Scientist: How does a nanobody grip a site where exposed strand backbone and charged side chains lie beside a hydrophobic patch? The target is a universal stress protein from Streptacidiphilus carbonis.

Target sequence: MTGDQGRGRIVVGVSGSLANLAALRHSVFQARTTNRPLVAVLAWTPPGGEVGYRAAPCPPLAQVWRECAQDQLRTAFEQALGGLPADLDIQPMVIHGPSGPALCAIADNPDDLLVIGAGRRGTRARTLHGHVSRYVLANARCPVLAVPWTCPFKTSRHALRHLEREATSNG

Starting nanobody: QVQLVESGGGLVQSGDSLRLSCTASGRTFSISVMGWYRQAPGKRRELVADIDNFSTTNYADSVKGRFTISRDNTKDTVYLQMNSLKPEDTAVYYCNARSRRTGEEYWGKGTQVTVSS

Computed backbone of the complex, before any changes:
Amino acid sequence: MTGDQGRGRIVVGVSGSLANLAALRHSVFQARTTNRPLVAVLAWTPPGGEVGYRAAPCPPLAQVWRECAQDQLRTAFEQALGGLPADLDIQPMVIHGPSGPALCAIADNPDDLLVIGAGRRGTRARTLHGHVSRYVLANARCPVLAVPWTCPFKTSRHALRHLEREATSNG
Amino acid sequence: QVQLVESGGGLVQSGDSLRLSCTASGRTFSISVMGWYRQAPGKRRELVADIDNFSTTNYADSVKGRFTISRDNTKDTVYLQMNSLKPEDTAVYYCNARSRRTGEEYWGKGTQVTVSS
């Protein structure tokens, strides 16, 4: 099995944020260079909250949300890469539940590499302190790679000045 | 390297519904398309429906509107919901899995569906 290097999979969390697109691009790079399959996980919860949904479950509505999540996952590949890479084995997974637990449950092999976005650049509190990042670092059973988003526009001095303007314009 | 196990076949009356399932095991990460083919006595095996790993579906004209294919990548399982069954749907239904990247293709042993008048 020449394609099986005895390594696990590359597992990436997908959310569609700018930091997440960088994580998705990097996860594809890792999958290519190590010849490993890529698992792309998008976790979703009911828009009105899990507790409210459980009080009055509606399977047809949950199916709509699942389909929306599938579309979001497809869109992330379009935005990050211009489409689906034909040279990789990619398994998209849409999971009902919170992101941290979903990622850790999927990346269950110590030989896996779990790739996550590090949050938005520009505040000290968010790089390794995001809700999902903290959960994953505390609970993962495999190595975790946190990919920071950096401003692609300029050098680091210019990037610092530009970052403040970008944060106010992009929300 | 990939095994496919079908379930859910059986004998039903015209107008009834059945749900087939097929679970893949082994090196399932390479599978990009899963689906169902059927073969009636004296006929060639024909595509019924397939679905890729991003849930894009394709159906034979004869089953559109009556059959629905779906897939759960977390379970490596594909489902075929067959509604408004007709005697013409009587066949052995085979699960199929393939990789668009490598061209590898795998088949299940099949499950019998019989629709009586």

Colleague: It has to bury the greasy surface without stranding the polar groups. All structures and binding outcomes here are model predictions, not measurements. Numbering is sequential along each chain, with no antibody scheme. Replaced residues are the binder's, and the residues they contact are the target's.

Scientist: The first step is F29Y+R101I. In CDR1, F29 touches P37 and makes a backbone hydrogen bond to Q91. In CDR3, R101 lies against D87 and L88 and salt-bridges D89.

Colleague: Predicted affinity falls sharply. The binder shifts, with Y29 against R9 and P37, and I101 against N35, R36, L88 and D89. New hydrogen bonds reach D89, but those to Q91 and P92 disappear. Losing the salt bridge may unsettle the pose.

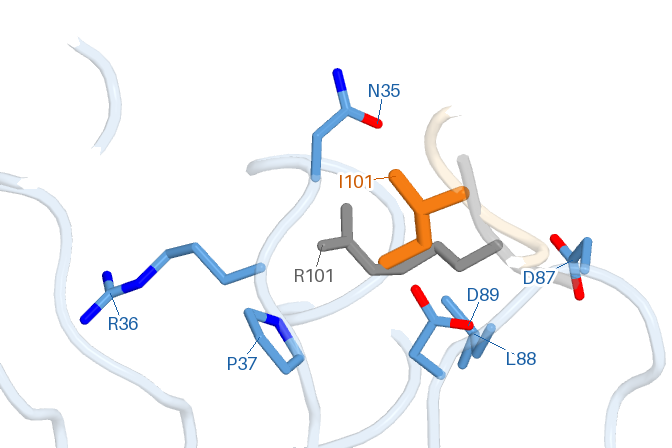
R101I near target L88 and D89, with the old binder overlaid on the new pose, the old side chain gray, the new orange and target residues blue. Each close-up shows one of several predicted models, with close polar atoms joined by dashes; the text follows the consensus of the predictions, so the two can differ.

Scientist: What about F29H+F54D? F54, in CDR2, nestles among R74, F77, L84, I90 and P92, with a backbone hydrogen bond to R74.

Colleague: It is predicted to bind far worse, and no reliable pose emerges. Burying a carboxylate in that largely hydrophobic patch is probably costly, though F29H may contribute.

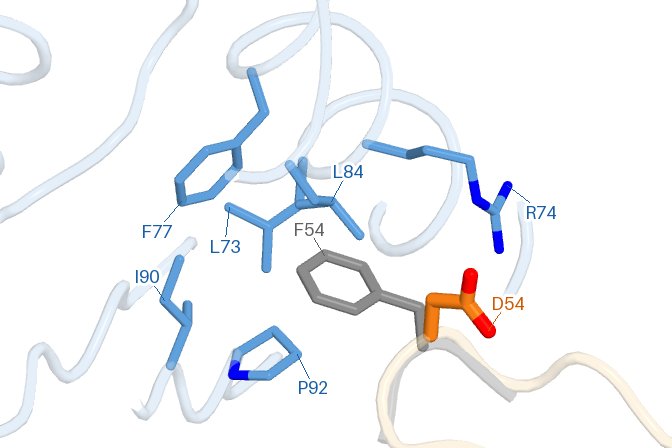
F54D overlaid on the earlier pose, among target R74, F77 and L84.

Scientist: Next is T28N+N53M. T28 grazes Q91, while N53 touches P92 and hydrogen-bonds to the I90 backbone.

Colleague: This underperforms badly in silico. The binder moves, N28 meets P37, and M53 keeps only the P92 contact. Methionine cannot replace the amide's hydrogen bond, which plausibly holds CDR2 against the strand.

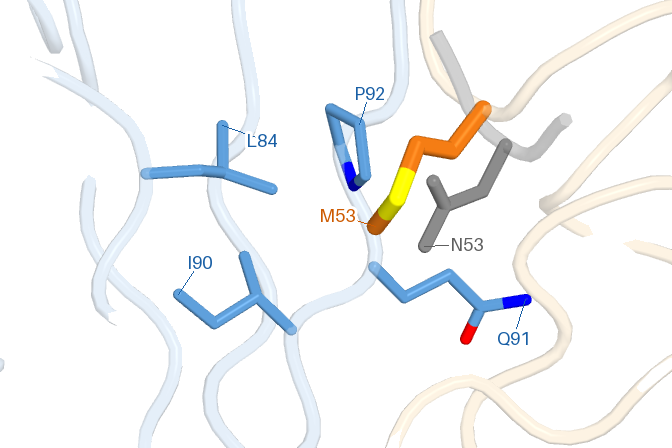
N53M beside target I90 and P92.

Scientist: And S30Y+F54Y? S30 only brushes D89, and F54 fills the hydrophobic patch.

Colleague: Far inferior by the score, with the placement uncertain. A buried hydroxyl at 54 or extra bulk at 30 could be responsible.

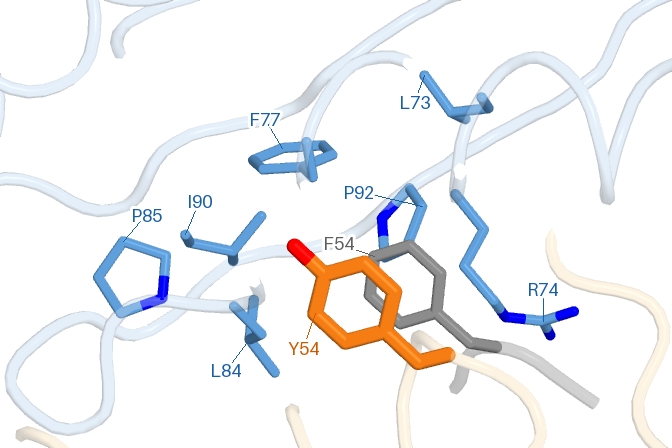
F54Y among target R74, F77, L84 and I90.

Scientist: R27H+F54V changes that phenylalanine along with R27, which rests against M1.

Colleague: Again predicted affinity drops steeply, without a dependable pose. Valine may be too short for the patch, but its effect is not isolated.

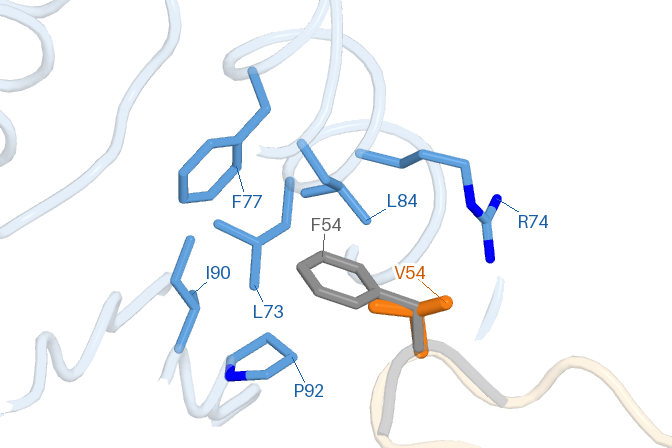
F54V overlaid on the earlier pose, near target F77, L84 and P92.

Scientist: Then I31Y+R101L? I31 makes a backbone hydrogen bond to Q91, and R101 pairs with D89.

Colleague: It is predicted to bind much worse, and its position is unresolved. As in the first step, the charge facing D89 is gone, a plausible shared cause.

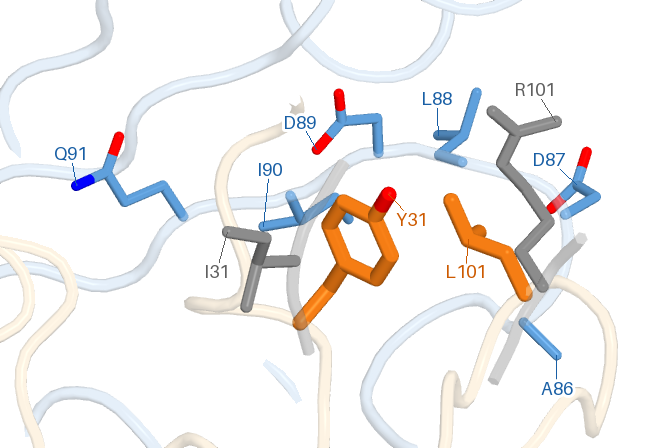
I31Y+R101L near target D87, D89 and Q91.

Scientist: R27Y+F29Y puts tyrosines where the binder meets M1, P37 and Q91.

Colleague: It outperforms the start in silico and becomes the parent sequence. Y27 lies against D89 and hydrogen-bonds to it. Y29 spreads over R9, P37, V39 and Q91, hydrogen-bonding to R9, and the binder's F54 gains L73. Rings with polar tips seem to suit this mixed surface. F29Y also appears in the first step, so its companion evidently matters.

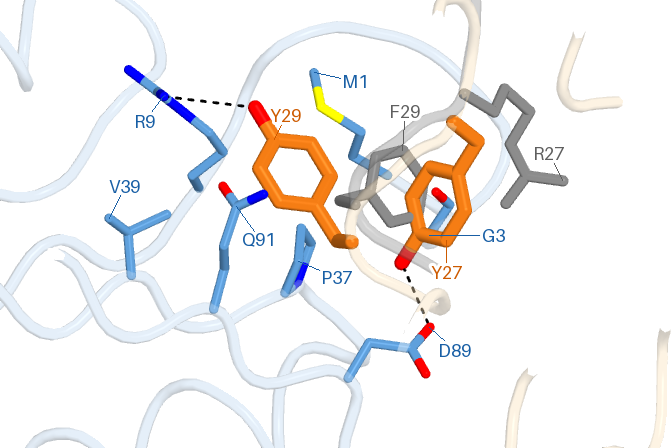
R27Y+F29Y with target R9, P37, V39 and D89.

Scientist: What does Y27V+Y29R do, replacing the rings on D89 and around R9?

Colleague: Predicted affinity falls a long way, and the pose shifts. V27 makes no lasting contact. R29 hydrogen-bonds to the R7 backbone but sits close to R9, where like charges probably repel.

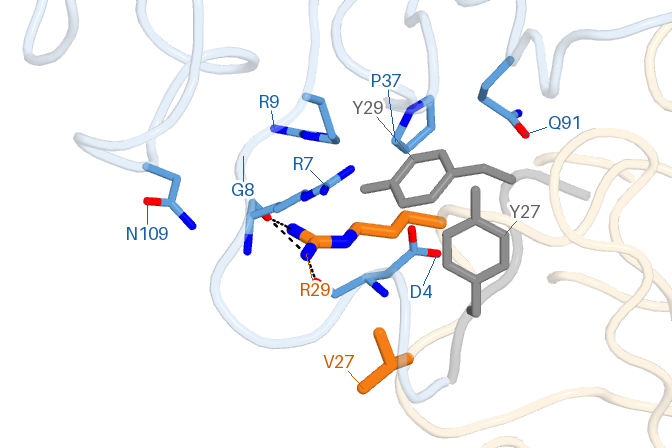
Y27V+Y29R near target R7, R9 and P37.

Scientist: Consider Y29F+S55D. Y29 hydrogen-bonds to R9, and S55 to Q70.

Colleague: That is inferior to the parent sequence by the score. F29 covers the same residues, and D55 forms a salt bridge with R66, but both hydrogen bonds go. The new charge pair apparently does not compensate.

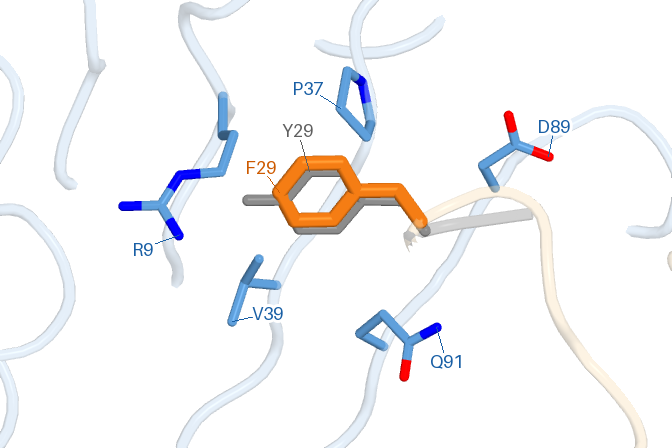
Y29F against target R9, P37, V39 and Q91.

Scientist: And Y27N+F54L? Y27 holds D89, while F54 now touches L73, R74, F77, L84 and P92.

Colleague: It underperforms in silico. L54 keeps those neighbours and makes a backbone hydrogen bond to R74, while N27 has no stable partner. The loss at 27 looks the likelier cause.

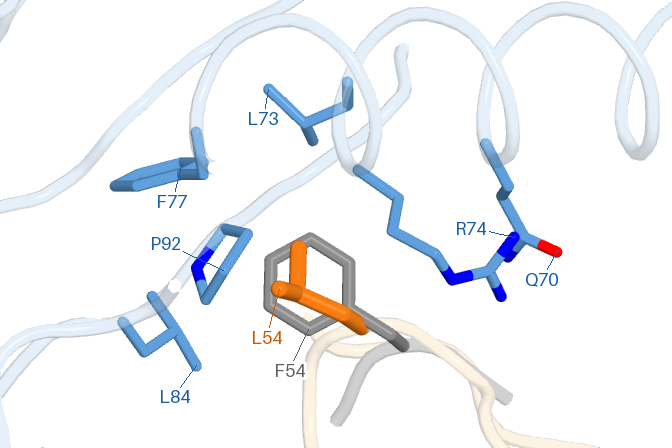
F54L among target L73, R74, F77 and L84.

Scientist: Y27R+F54I alters the same contacts, at D89 and the hydrophobic patch.

Colleague: This one is predicted to bind far worse. R27 finds no steady partner, I54 misses L84, and the binder's Y29 leaves R9 and V39. Isoleucine's branching near the backbone may fit poorly, compounding the loss of Y27.

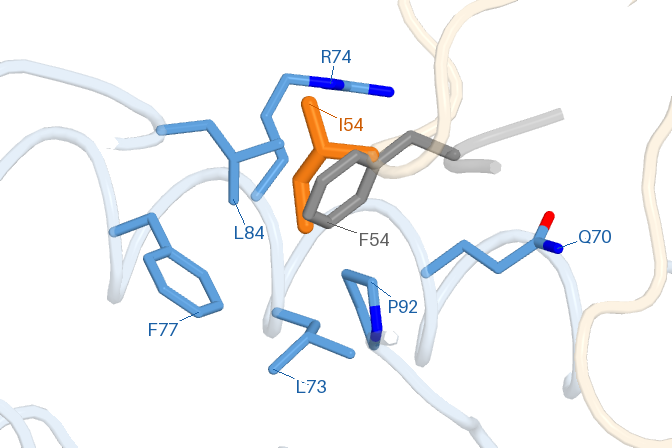
F54I with target R74, F77, L84 and P92.

Scientist: How about Y27R+S55L, replacing the hydrogen-bonding partners of D89 and Q70?

Colleague: Predicted affinity falls. R27 just skims D4, and L55 touches Q70 without bonding. The binder's Y29 again leaves R9 and V39, now reaching R7 and D89, which suggests that Y27 helps position it.

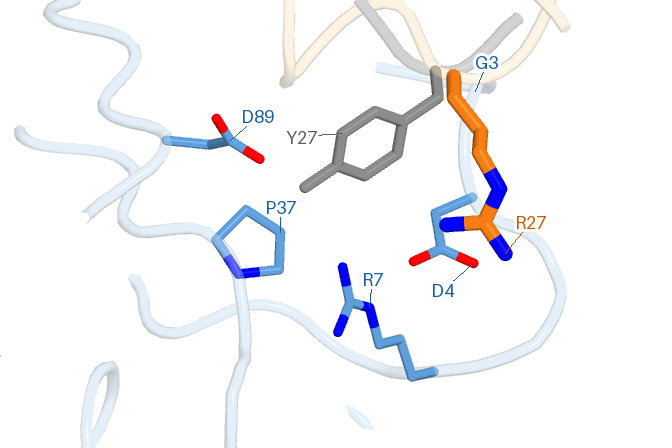
Y27R near target D4, R7 and D89.

Scientist: N53H+F54T changes both the link to the I90 backbone and the ring beside F77.

Colleague: It is much inferior by the score, with no trustworthy pose. Histidine may miss the amide's bonding geometry, and threonine is probably too small and polar.

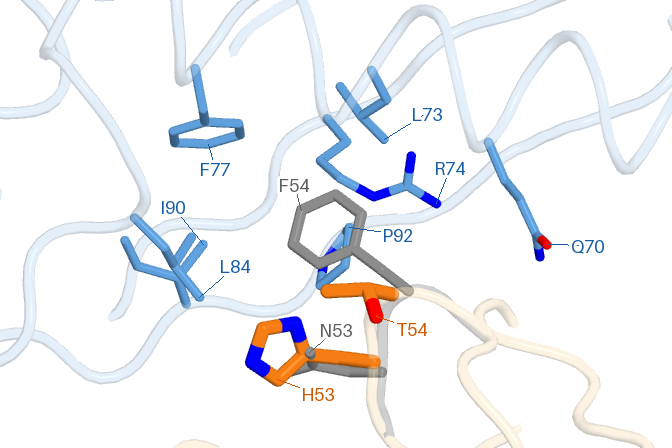
N53H+F54T overlaid on the earlier pose, near target F77, I90 and P92.

Scientist: Now I31L+F54L. I31 has no persistent contact in the parent sequence, and F54 occupies the patch.

Colleague: This is predicted to bind better and becomes the parent sequence, retaining both tyrosines. L54 touches R74, L84 and P92, with a backbone hydrogen bond to R74, and the binder's framework N73 gains M93. L31 still has no steady partner. Leucine may let CDR2 settle more comfortably, but the contacts do not clearly explain the gain or apportion credit.

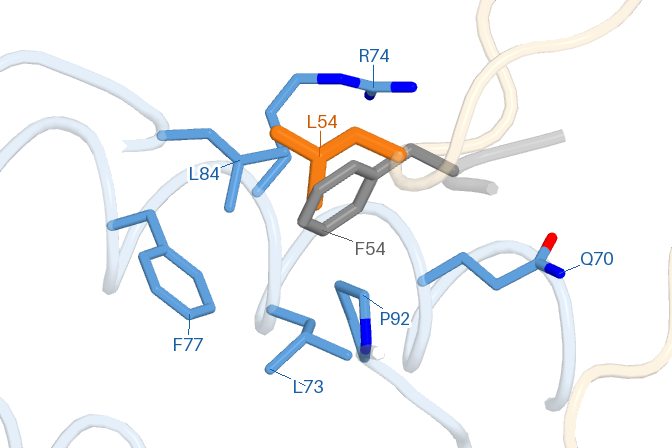
F54L with target R74, L84 and P92.

Scientist: What of S55G+T56G? S55 bonds to Q70, and T56 lightly touches R74.

Colleague: Predicted affinity is essentially unchanged, so the parent sequence stays. G55 grazes R74 and G56 makes no lasting contact. The Q70 bond seems dispensable here, so the earlier setbacks involving 55 may reflect larger side chains or the accompanying replacements.

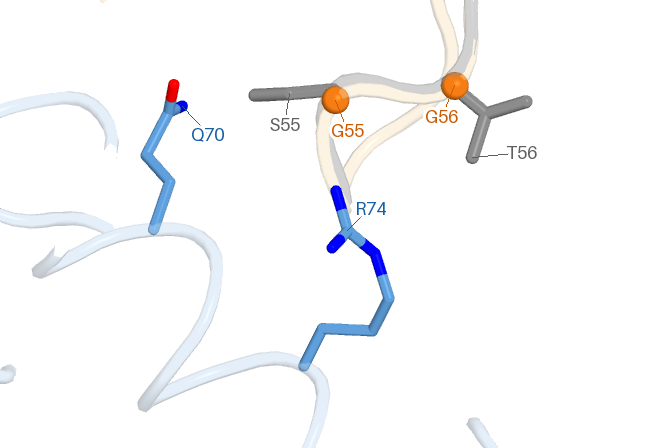
S55G+T56G near target Q70 and R74.

Scientist: And G26H+S30D? G26 has no regular target contact, and S30 brushes D89.

Colleague: It underperforms heavily in silico, and no pose is convincing. D30 could repel D89, or the loop may need glycine's flexibility at 26.

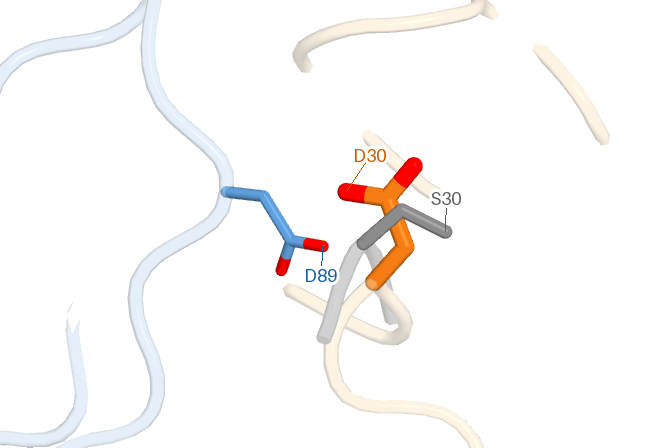
S30D beside target D89.

Scientist: Which design comes out best overall?

Colleague: The one carrying R27Y+F29Y+I31L+F54L. It is far superior to the start by the score, and its interface is confidently predicted.

Final nanobody: QVQLVESGGGLVQSGDSLRLSCTASGYTYSLSVMGWYRQAPGKRRELVADIDNLSTTNYADSVKGRFTISRDNTKDTVYLQMNSLKPEDTAVYYCNARSRRTGEEYWGKGTQVTVSS

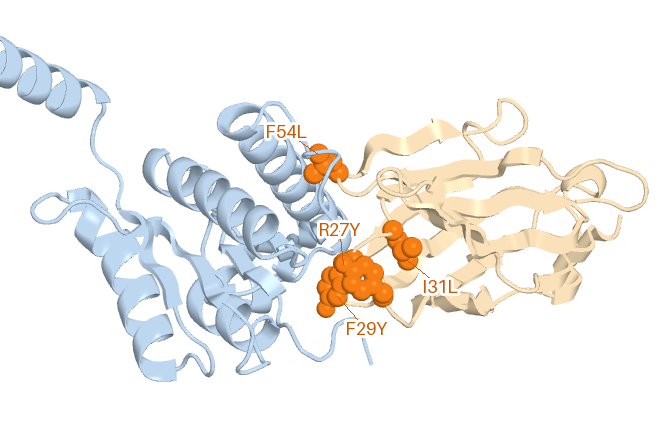
The final complex, with the target pale blue, the binder pale orange and side chains differing from the start as orange spheres.

Scientist: So what does this target want from a binder?

Colleague: The predictions favor tyrosines at binder positions 27 and 29, the first bonding to target D89 and the second covering R9, P37, V39 and Q91. They favor an amide at 53 for the I90 backbone, leucine or phenylalanine at 54 for the patch around L84 and P92, and arginine at 101 to pair with D89. The binder's framework helps too: R71 bonds to target R66, while N73, T74 and D76 lie along the strand from Q91 to I95. Small residues suffice at 55 and 56.

The predictions disfavor polar or beta-branched side chains at 54, positive charge beside target R9, and an acid or bulky ring at 30. Because the replacements come in pairs, each individual preference remains an inference.